The target was nitrile-specifier protein 5 from Pezizomycotina, or possibly one domain of it, with the sequence: MAKLTAQWRKIGEAQSLQRSSQVVAIAEGQAYVFGGELEPRKPRDNDIHVFGVHERGGPSSFHVSTSPSKHSAPSPRVGSAATTINGKIYIFSGRGGIAMAPIDESGGVWEYTTSTLEWTLLSPSNSSAEAMPEARSFHCLASNGHDTLYLHAGCPEKGRLSDLWAFQISEKTWTKLRPAPEPGRGGTSIAFAGMLLFRMNGYDGKNELGGALDIYDPAEDSWTSHTWAADGQSGPGPRSVATLLPLQIGGKDFLLTMFGERDPSALGHEGAGKMLDDVWAFDLAGKQWHMVEGRGDEGLSREEDRPVARGWFAADSLGTSALVQGGVGETNTRLGDAWLLVLD

Its binding site was formed by loops that mixed charged side chains with aromatic and aliphatic ones. The starting design was a helical minibinder of 91 residues: GMTADEIYYALAKVASADEDKGPELSATFDEAERNYGVTNDHKAQLKPLMADYRVAFLADRDGGGKMDDLPEPLRKARQTLYDKLKAFMES

Here is the predicted structure of the unmutated complex.
Amino acid sequence: MAKLTAQWRKIGEAQSLQRSSQVVAIAEGQAYVFGGELEPRKPRDNDIHVFGVHERGGPSSFHVSTSPSKHSAPSPRVGSAATTINGKIYIFSGRGGIAMAPIDESGGVWEYTTSTLEWTLLSPSNSSAEAMPEARSFHCLASNGHDTLYLHAGCPEKGRLSDLWAFQISEKTWTKLRPAPEPGRGGTSIAFAGMLLFRMNGYDGKNELGGALDIYDPAEDSWTSHTWAADGQSGPGPRSVATLLPLQIGGKDFLLTMFGERDPSALGHEGAGKMLDDVWAFDLAGKQWHMVEGRGDEGLSREEDRPVARGWFAADSLGTSALVQGGVGETNTRLGDAWLLVLD
Amino acid sequence: GMTADEIYYALAKVASADEDKGPELSATFDEAERNYGVTNDHKAQLKPLMADYRVAFLADRDGGGKMDDLPEPLRKARQTLYDKLKAFMES
């Protein structure tokens, strides 16, 4: 099978959700949105914005609830990363302040407990700075679903990283793991599936990267790679600031990647690059890419029945579905919509 | 009333604009004077820092980089303008 099919469903749209470089995480029928920017290089807020989401769509009436920031909340930031374990959302670092510098919290990991609506900073028990990851932005974060967070890559004070770290939540300890294949990159994606960590895409400071799915085995502390011609025919082409999401379709494990940006704007951060609109699923067992054909939302006009091409958006998976929230379109606007891609 | 952050972002927006923003600059400076006592001498010292910010802003914009990083000259220009503004607002 060279192609899979899916259905787009618009969950809603709100001014409060207009942002790029935010994170989103799904827990217990709700999507939680944190961080990002509406105007370039200006963090929008540090509130939590919440809307309902179900595996096959959204509630009949779309509503965004905003929990205003508290004194104990992370400062406003962009380019953080999130992952969820058992009703708790974890983020690390990001970029903020007037300087838009990487936010140094001494290796701290923020934990948001959805049942209490409270942030807690988990301070690591490590004894030295070398034993902890440096502050960074446009890194990625994934979990094994239990007690381990994986942190990879991103932009520290200078350059881009290829490192890999594990954080043990209960012990509050960082461990440096075998770094991913070079080059160092930002705007890359990781996903945990089948006891393995997968990495693809990104930007190394010169080129968008593609054509490799790098695979980390935690049991062996080793990397391998699956490669293809990054031509948009046998698999996705090079891109950054897309997504990588684990999904199950028909009882089989897949990785979904979609959208993203290539060819940065001549206006830098004041403009948009070329935004992609393709959707691909990687069959973990068969080791093959499948293009995903999405049907438009039947409740909307054809001009508006699917998400526009975008990068710098937030995404998370839910069962056989993928949530897409916000981001930047080719007109350099911050999008405030939310969409669910429901795999057939 | 505008906060120090809001006054900074208004000044930064004026400094980075392709078109003349004289009225917006005057309104922002009037706000800083009225609510925080920022003087004409303070405004005169801020204008060169706004020009430095503009140079760094345009260099970053023209360099075509990704939003995943912010180059050091622009970070420093942003912080320098903000720190000076805040010091004047608190004097």
């Amino acid at each position: 099978m060279a192609k899979l099919t899916a259905q787009w469903r618009k969950i809603g749209e709100a001014q409060s959700l207009q942002r790029s470089s935010q994170v989103v995480a799904i827990a217990e029928g709700q999507a939680y949105v944190f961080g990002g920017e509406l105007e370039p290089r200006k963090p929008r807020d540090n509130d939590i914005h919440v809307f309902g989401v179900h595996e096959r769509g959204g509630p009949s009436s779309f509503h965004v609830s905003t929990s205003p920031s508290k004194h104990s909340a992370p400062s406003p930031r962009v380019g953080s990363a999130a992952t969820t374990i058992n009703g708790k959302i974890y983020i690390f670092s990001g970029r903020g302040g007037i300087a838009m510098a990487p936010i140094d919290e001494s290796g701290g990991v923020w934990e948001y407990t959805t049942s209490t609506l409270e942030w807690t900073l988990l301070s690591p028990s490590n004894s030295s700075a070398e034993a902890m990851p440096e502050a960074r932005s446009f890194h990625c974060l994934a979990s094994n679903g239990h007690d381990t967070l994986y942190l990879h890559a991103g932009c520290p004070e200078k350059g881009r990283l290829s490192d890999l770290w594990a954080f043990q939540i209960s012990e509050k300890t960082w461990t440096k793991l075998r770094p991913a294949p070079e080059p160092g990159r930002g705007g890359t994606s990781i996903a945990f599936a089948g006891m393995l960590l997968f990495r693809m895409n990104g930007y190394d400071g010169k080129n968008e990267l593609g054509g490799a799915l790098d695979i980390y085995d935690p049991a062996e502390d080793s990397w391998t790679s699956h490669t293809w011609a990054a031509d948009g025919q046998s698999g996705p082409g090079p891109r950054s600031v897309a997504t990588l999401l684990p999904l199950q379709i028909g009882g089989k494990d897949f990785l979904l990647t979609m959208f993203g940006e290539r060819d940065p704007s001549a206006l830098g951060h004041e403009g948009a690059g070329k935004m992609l609109d393709d959707v691909w699923a990687f069959d973990l067992a068969g080791k093959q890419w499948h293009m995903v054909e999405g049907r438009g939302d039947e409740g909307l006009s054809r001009e508006e029945d699917r998400p526009v091409a975008r990068g710098w958006f937030a995404a998370d998976s839910l069962g056989t579905s993928a949530l897409v929230q916000g981001g930047v379109g080719e007109t350099n606007t911050r999008l405030g919509d939310a969409w669910l891609l429901v795999l057939d | 009333g505008m906060t120090a952050d809001e006054i900074y972002y208004a000044l930064a927006k004026v400094a980075s604009a392709d078109e003349d923003k004289g009225p917006e600059l005057s309104a922002t400076f009037d706000e800083a004077e009225r609510n925080y006592g920022v003087t004409n001498d303070h405004k005169a010292q801020l204008k060169p820092l706004m020009a430095d910010y503009r140079v760094a802003f345009l260099a970053d914009r023209d360099g075509g980089g990704k939003m995943d990083d912010l180059p050091e000259p622009l970070r420093k220009a942003r912080q320098t303008l903000y720190d000076k503004l805040k010091a004047f607002m608190e004097s």

All structures and outcomes were computed rather than measured, with each change judged from the predicted interface.

In the starting model, binder residues 66 to 70 formed a loop that reached target R41, R160, Y203 and W312. Helices 1 and 4 lay against target I98, and helix 3 ran beside target L267 to E270. Each variant was made from, and compared with, the best design up to that point, termed the reference.

The variant with Y to F at position 8 and E to I at position 72 outperformed the reference in predicted binding. In helix 1, F8 rested on target I98 as the tyrosine had. In helix 4, E72 had formed a salt bridge with target K158, whereas I72 lay against both E157 and K158. The carbon stems of these charged residues may have suited a nonpolar partner, although neither replacement was tested alone. Both were carried forward.

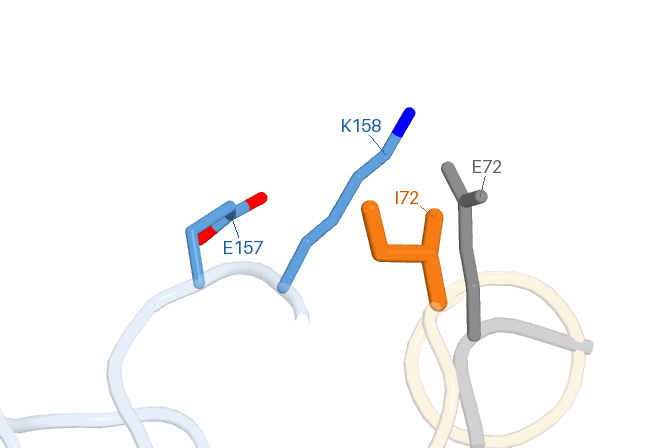
E to I at position 72, with the old side chain in gray, the new one in orange and target E157 and K158 in blue. Here and below, any dashes link polar atoms that lie close in one sampled model; the description keeps to bonds found in a majority of the models.

R to V at position 61 with R to Y at position 75 probably impaired binding. V61 preserved the contact between helix 3 and target L267. In helix 4, R75 had engaged target E157 through a salt bridge and a hydrogen bond to its backbone, while Y75 only leaned on target A99 and M100. Losing the hold on E157 plausibly outweighed any relief from the like charge of target R95.

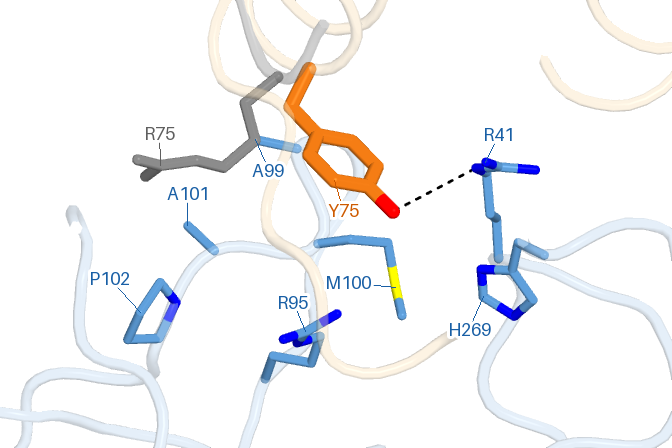
R to Y at position 75, near target R95, A99, M100 and A101.

R to K at position 61 and L to F at position 70 gave a worse predicted binder. K61 only grazed target L267, against which the arginine had rested. In the loop, F70 retained the leucine's contacts with target R41 and M100 and added A99, but binder M67 parted from target H269. Either the reduced helix contact or the bulkier loop residue could have been responsible.

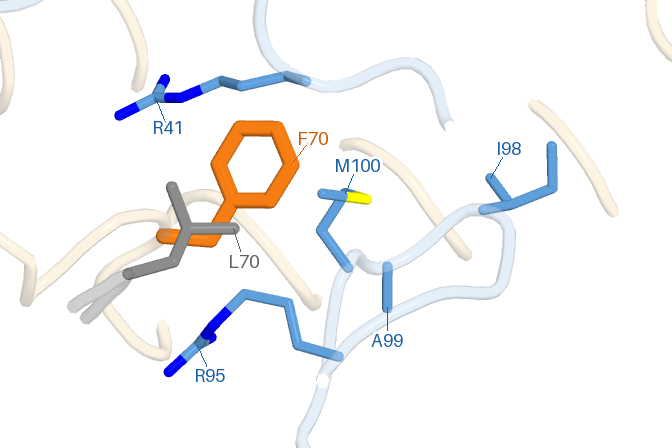
L to F at position 70, among target R41, A99 and M100.

The variant combining F to G at position 57 with R to D at position 61 was predicted to be a far weaker binder than the reference. F57 and R61 had set helix 3 against target E270 and L267, respectively. The variant could not be placed reliably, so its contacts were unknown. Glycine may have destabilized the helix as well as removing the ring, and aspartate may have been repelled by E270.

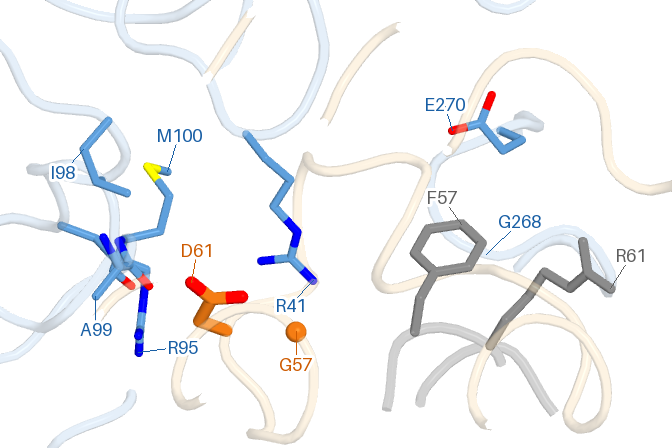
F to G at position 57 and R to D at position 61, overlaid on the reference pose with target R41, G268 and E270.

After G to M at position 1 and K to R at position 66, the binder showed a gain in computed affinity. Position 1 made no consistent target contact before or after, which pointed to the loop replacement without isolating it. R66 preserved the lysine's salt bridges with target E208 and E261, its hydrogen bond to S240 and its packing against Y203 and W312. Its backbone also bonded to target R41. The flat, cationic guanidinium group seemed to suit this acidic and aromatic pocket despite the nearby positive charge of target R160. This variant became the reference.

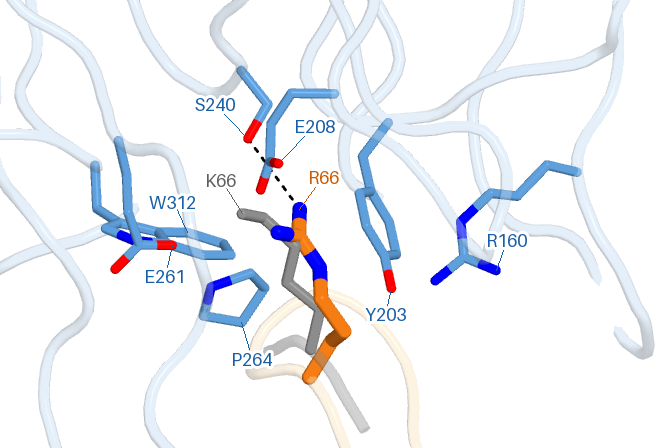
K to R at position 66, surrounded by target Y203, E208, S240, E261 and W312.

With F to Y at position 57 and Y to F at position 82, binding was expected to persist essentially unchanged. Y57 stayed against target H269 and hydrogen bonded to E270, which the phenylalanine had simply touched. In helix 4, F82 covered target I98 as the tyrosine had. Neither hydroxyl appeared important, unless their effects cancelled, and the reference was retained.

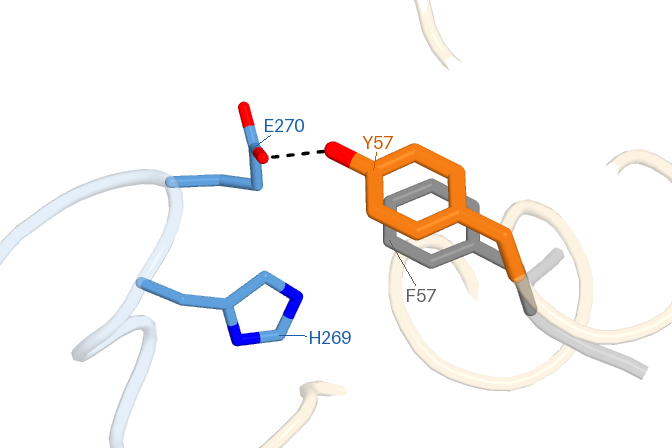
F to Y at position 57, beside target H269 and E270.

The variant with D to N at position 60 and R to Y at position 66 fell far short of the reference in predicted binding. D60 in helix 3 had been paired with target R41, whereas N60 found no lasting partner. Y66 still met target W312 but gave up Y203, E208, S240 and E261, and the binder shifted on the target. A neutral ring was presumably a poor substitute for a cation beside the glutamates.

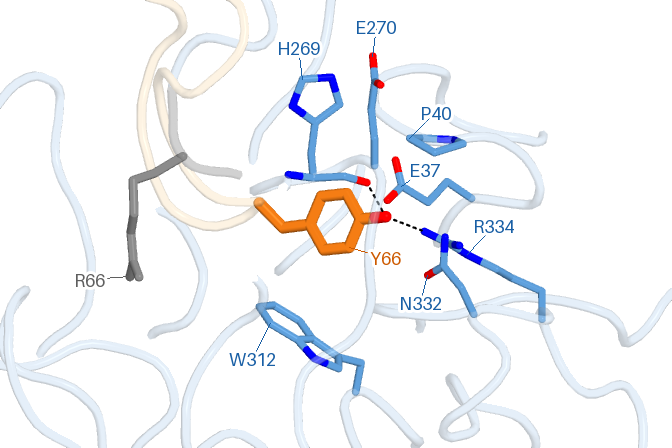
R to Y at position 66, with the old binder overlaid on the new pose near target H269, E270 and W312.

D to E at position 68 with I to D at position 72 probably weakened binding. The longer E68 maintained the loop's salt bridge with target R160 and its contacts with F138 and C155, but left W312. D72 exchanged the isoleucine's packing for a salt bridge with target K158. Although new contacts appeared elsewhere, binder R66 lost target E261 and W312, suggesting that the loop sat less well.

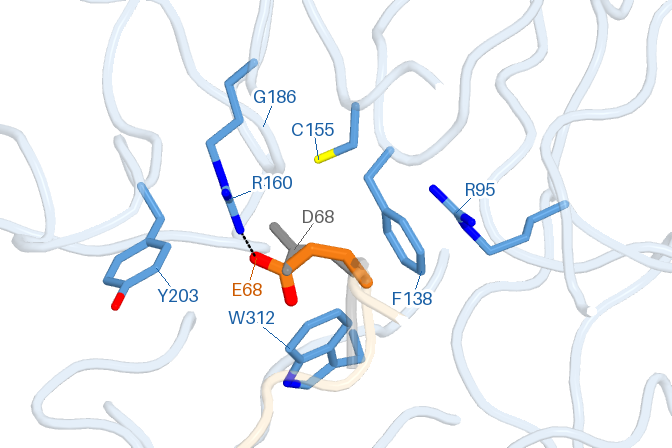
D to E at position 68, with target F138, C155, R160 and W312.

D to I at position 5 and R to S at position 78 yielded a worse modelled binder. In helix 1, I5 settled against target I98, which the aspartate had only skimmed. In helix 4, S78 also touched I98 but lacked the arginine's hydrogen bonds to the target backbone at R41 and I98. Serine was probably too short to bridge those loops.

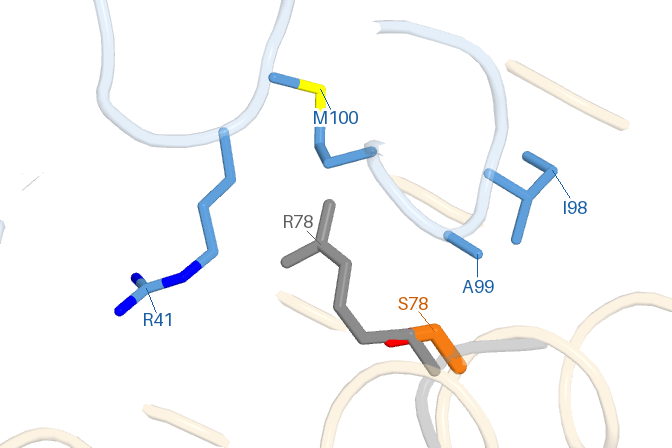
R to S at position 78, facing target R41 and I98.

The variant pairing F to N at position 8 with D to E at position 68 was predicted to bind far more weakly than the reference. F8 had covered target I98, and D68 had paired with target R160, but no dependable arrangement emerged for their successors. Because E68 had earlier accompanied a smaller loss, placing polar asparagine beside I98 may have added to the damage.

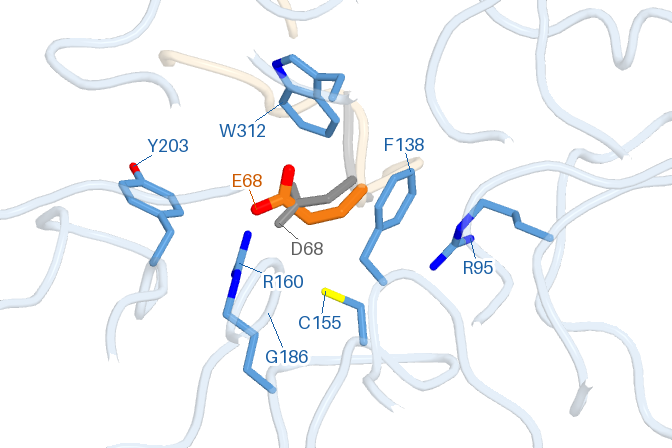
D to E at position 68, shown against target R95, F138, R160 and W312.

Following M to I at position 67 and R to W at position 78, the binder showed a large loss in computed affinity. M67 had lain against target H269 and W312, while R78 had bonded to the target backbone. The new complex was too uncertain for contacts to be assigned. Branched isoleucine may have fitted the loop poorly, and bulky tryptophan was unlikely to reproduce the arginine's hydrogen bonds.

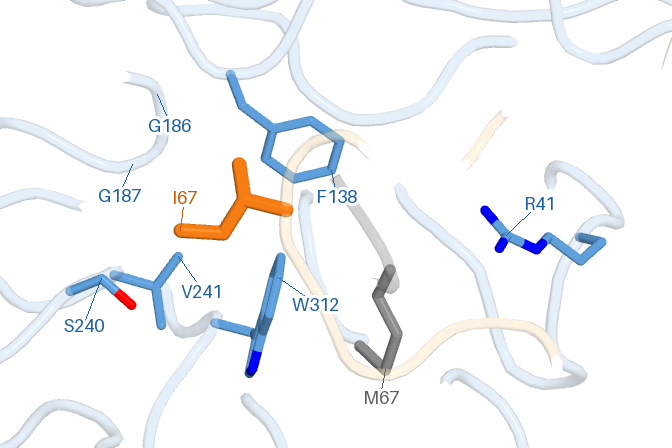
M to I at position 67, superimposed on the reference pose with target R41, F138 and W312.

When D to Y at position 60 and Q to L at position 79 were applied, binding was expected to strengthen. Y60 surrendered the salt bridge with target R41 and scarcely reached that residue. In helix 4, L79 packed against target I98 and A99, which the glutamine had merely brushed. The binder loop lost its backbone hydrogen bonds to R41, while its D69 gained a salt bridge with target R160. Better nonpolar coverage or the altered loop contacts could have explained the gain, and both replacements entered the reference.

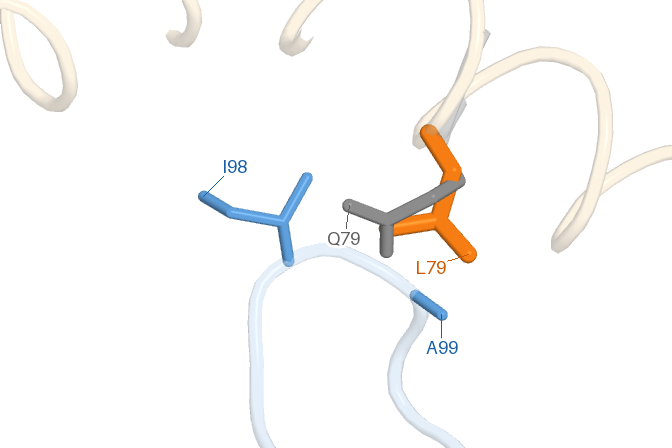
Q to L at position 79, next to target I98 and A99.

The variant with D to N at position 5 and L to S at position 79 roughly matched the reference in predicted binding. N5, like the aspartate, hardly touched target I98, and S79 relinquished most of the leucine's contact with I98 and A99. This tolerance cast doubt on leucine packing as the source of the preceding gain. Neither replacement was kept.

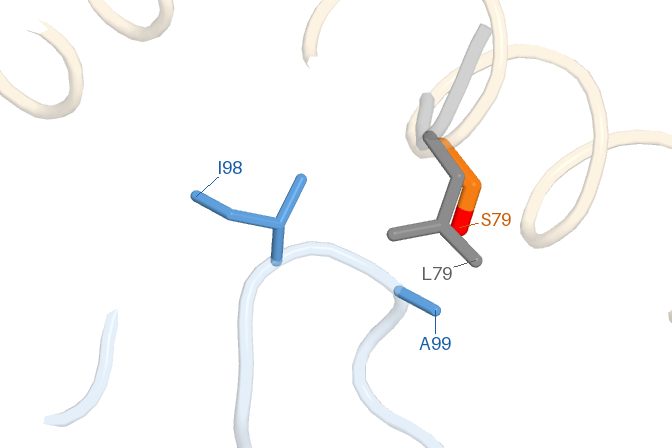
L to S at position 79, next to target I98 and A99.

Y to R at position 9 with Y to W at position 53 probably impaired binding severely. Y9 in helix 1 had rested on target K42 and I98, whereas Y53 in helix 3 had made only glancing contact with target R41. No trustworthy pose was obtained. Repulsion between the new arginine and target R41 and K42 was a plausible cause, though the larger ring at position 53 could also have contributed.

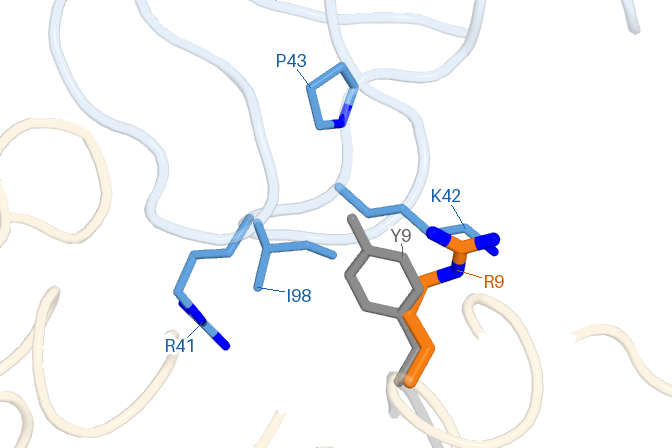
Y to R at position 9, overlaid on the reference pose with target R41, K42, P43 and I98.

R to F at position 66 and D to W at position 68 produced a far worse predicted binder. F66 lost the arginine's bonds to target E208, S240 and E261 and only skirted Y203, G268 and H269. W68 spread across target residues including F138, Y203, V241 and W312, but forfeited the salt bridge with R160. Broader packing apparently could not compensate for the missing charge pairs.

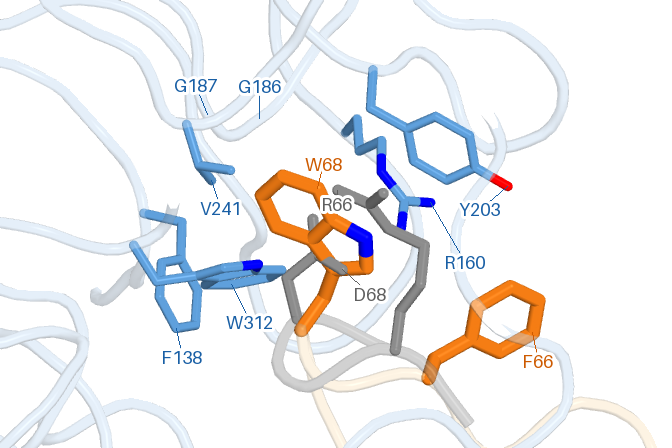
R to F at position 66 and D to W at position 68, among target F138, R160, Y203 and W312.

The best design overall carried M1, F8, Y60, R66, I72 and L79. It had a confidently modelled interface and was predicted to bind far better than the starting design. Its sequence was: MMTADEIFYALAKVASADEDKGPELSATFDEAERNYGVTNDHKAQLKPLMADYRVAFLAYRDGGGRMDDLPIPLRKARLTLYDKLKAFMES

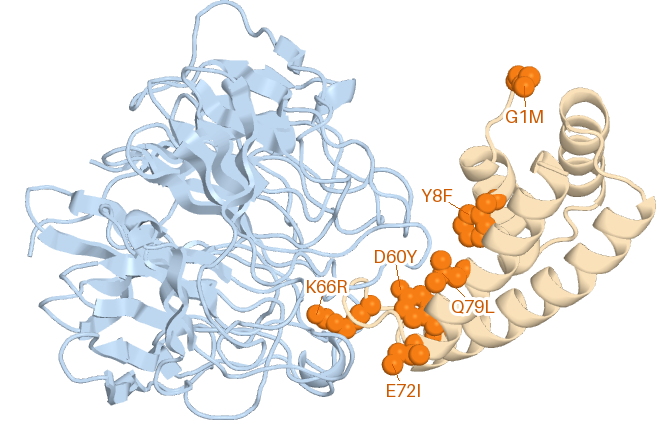
The final complex, with the target in pale blue, the binder in pale orange and side chains that differ from the start as orange spheres.

Taken together, with the caveat that replacements always came in pairs, the predictions favored a binder loop that complemented the target's charges. Position 66 called for a cation, preferably arginine, against target E208 and E261, and position 68 for a short acidic side chain against target R160, supported by binder M67, D69 and L70. In helix 4, they favored arginine at position 75 for target E157 and at position 78 for the target backbone, with isoleucine at position 72. Aromatic rings at positions 8, 9 and 82 suited the surface around target I98, while position 79 tolerated a small polar residue. The changes to avoid were neutral aromatics in place of the charged residues at positions 66, 68, 75 and 78, asparagine or arginine in place of the helix 1 rings, and glycine at position 57 combined with aspartate at position 61.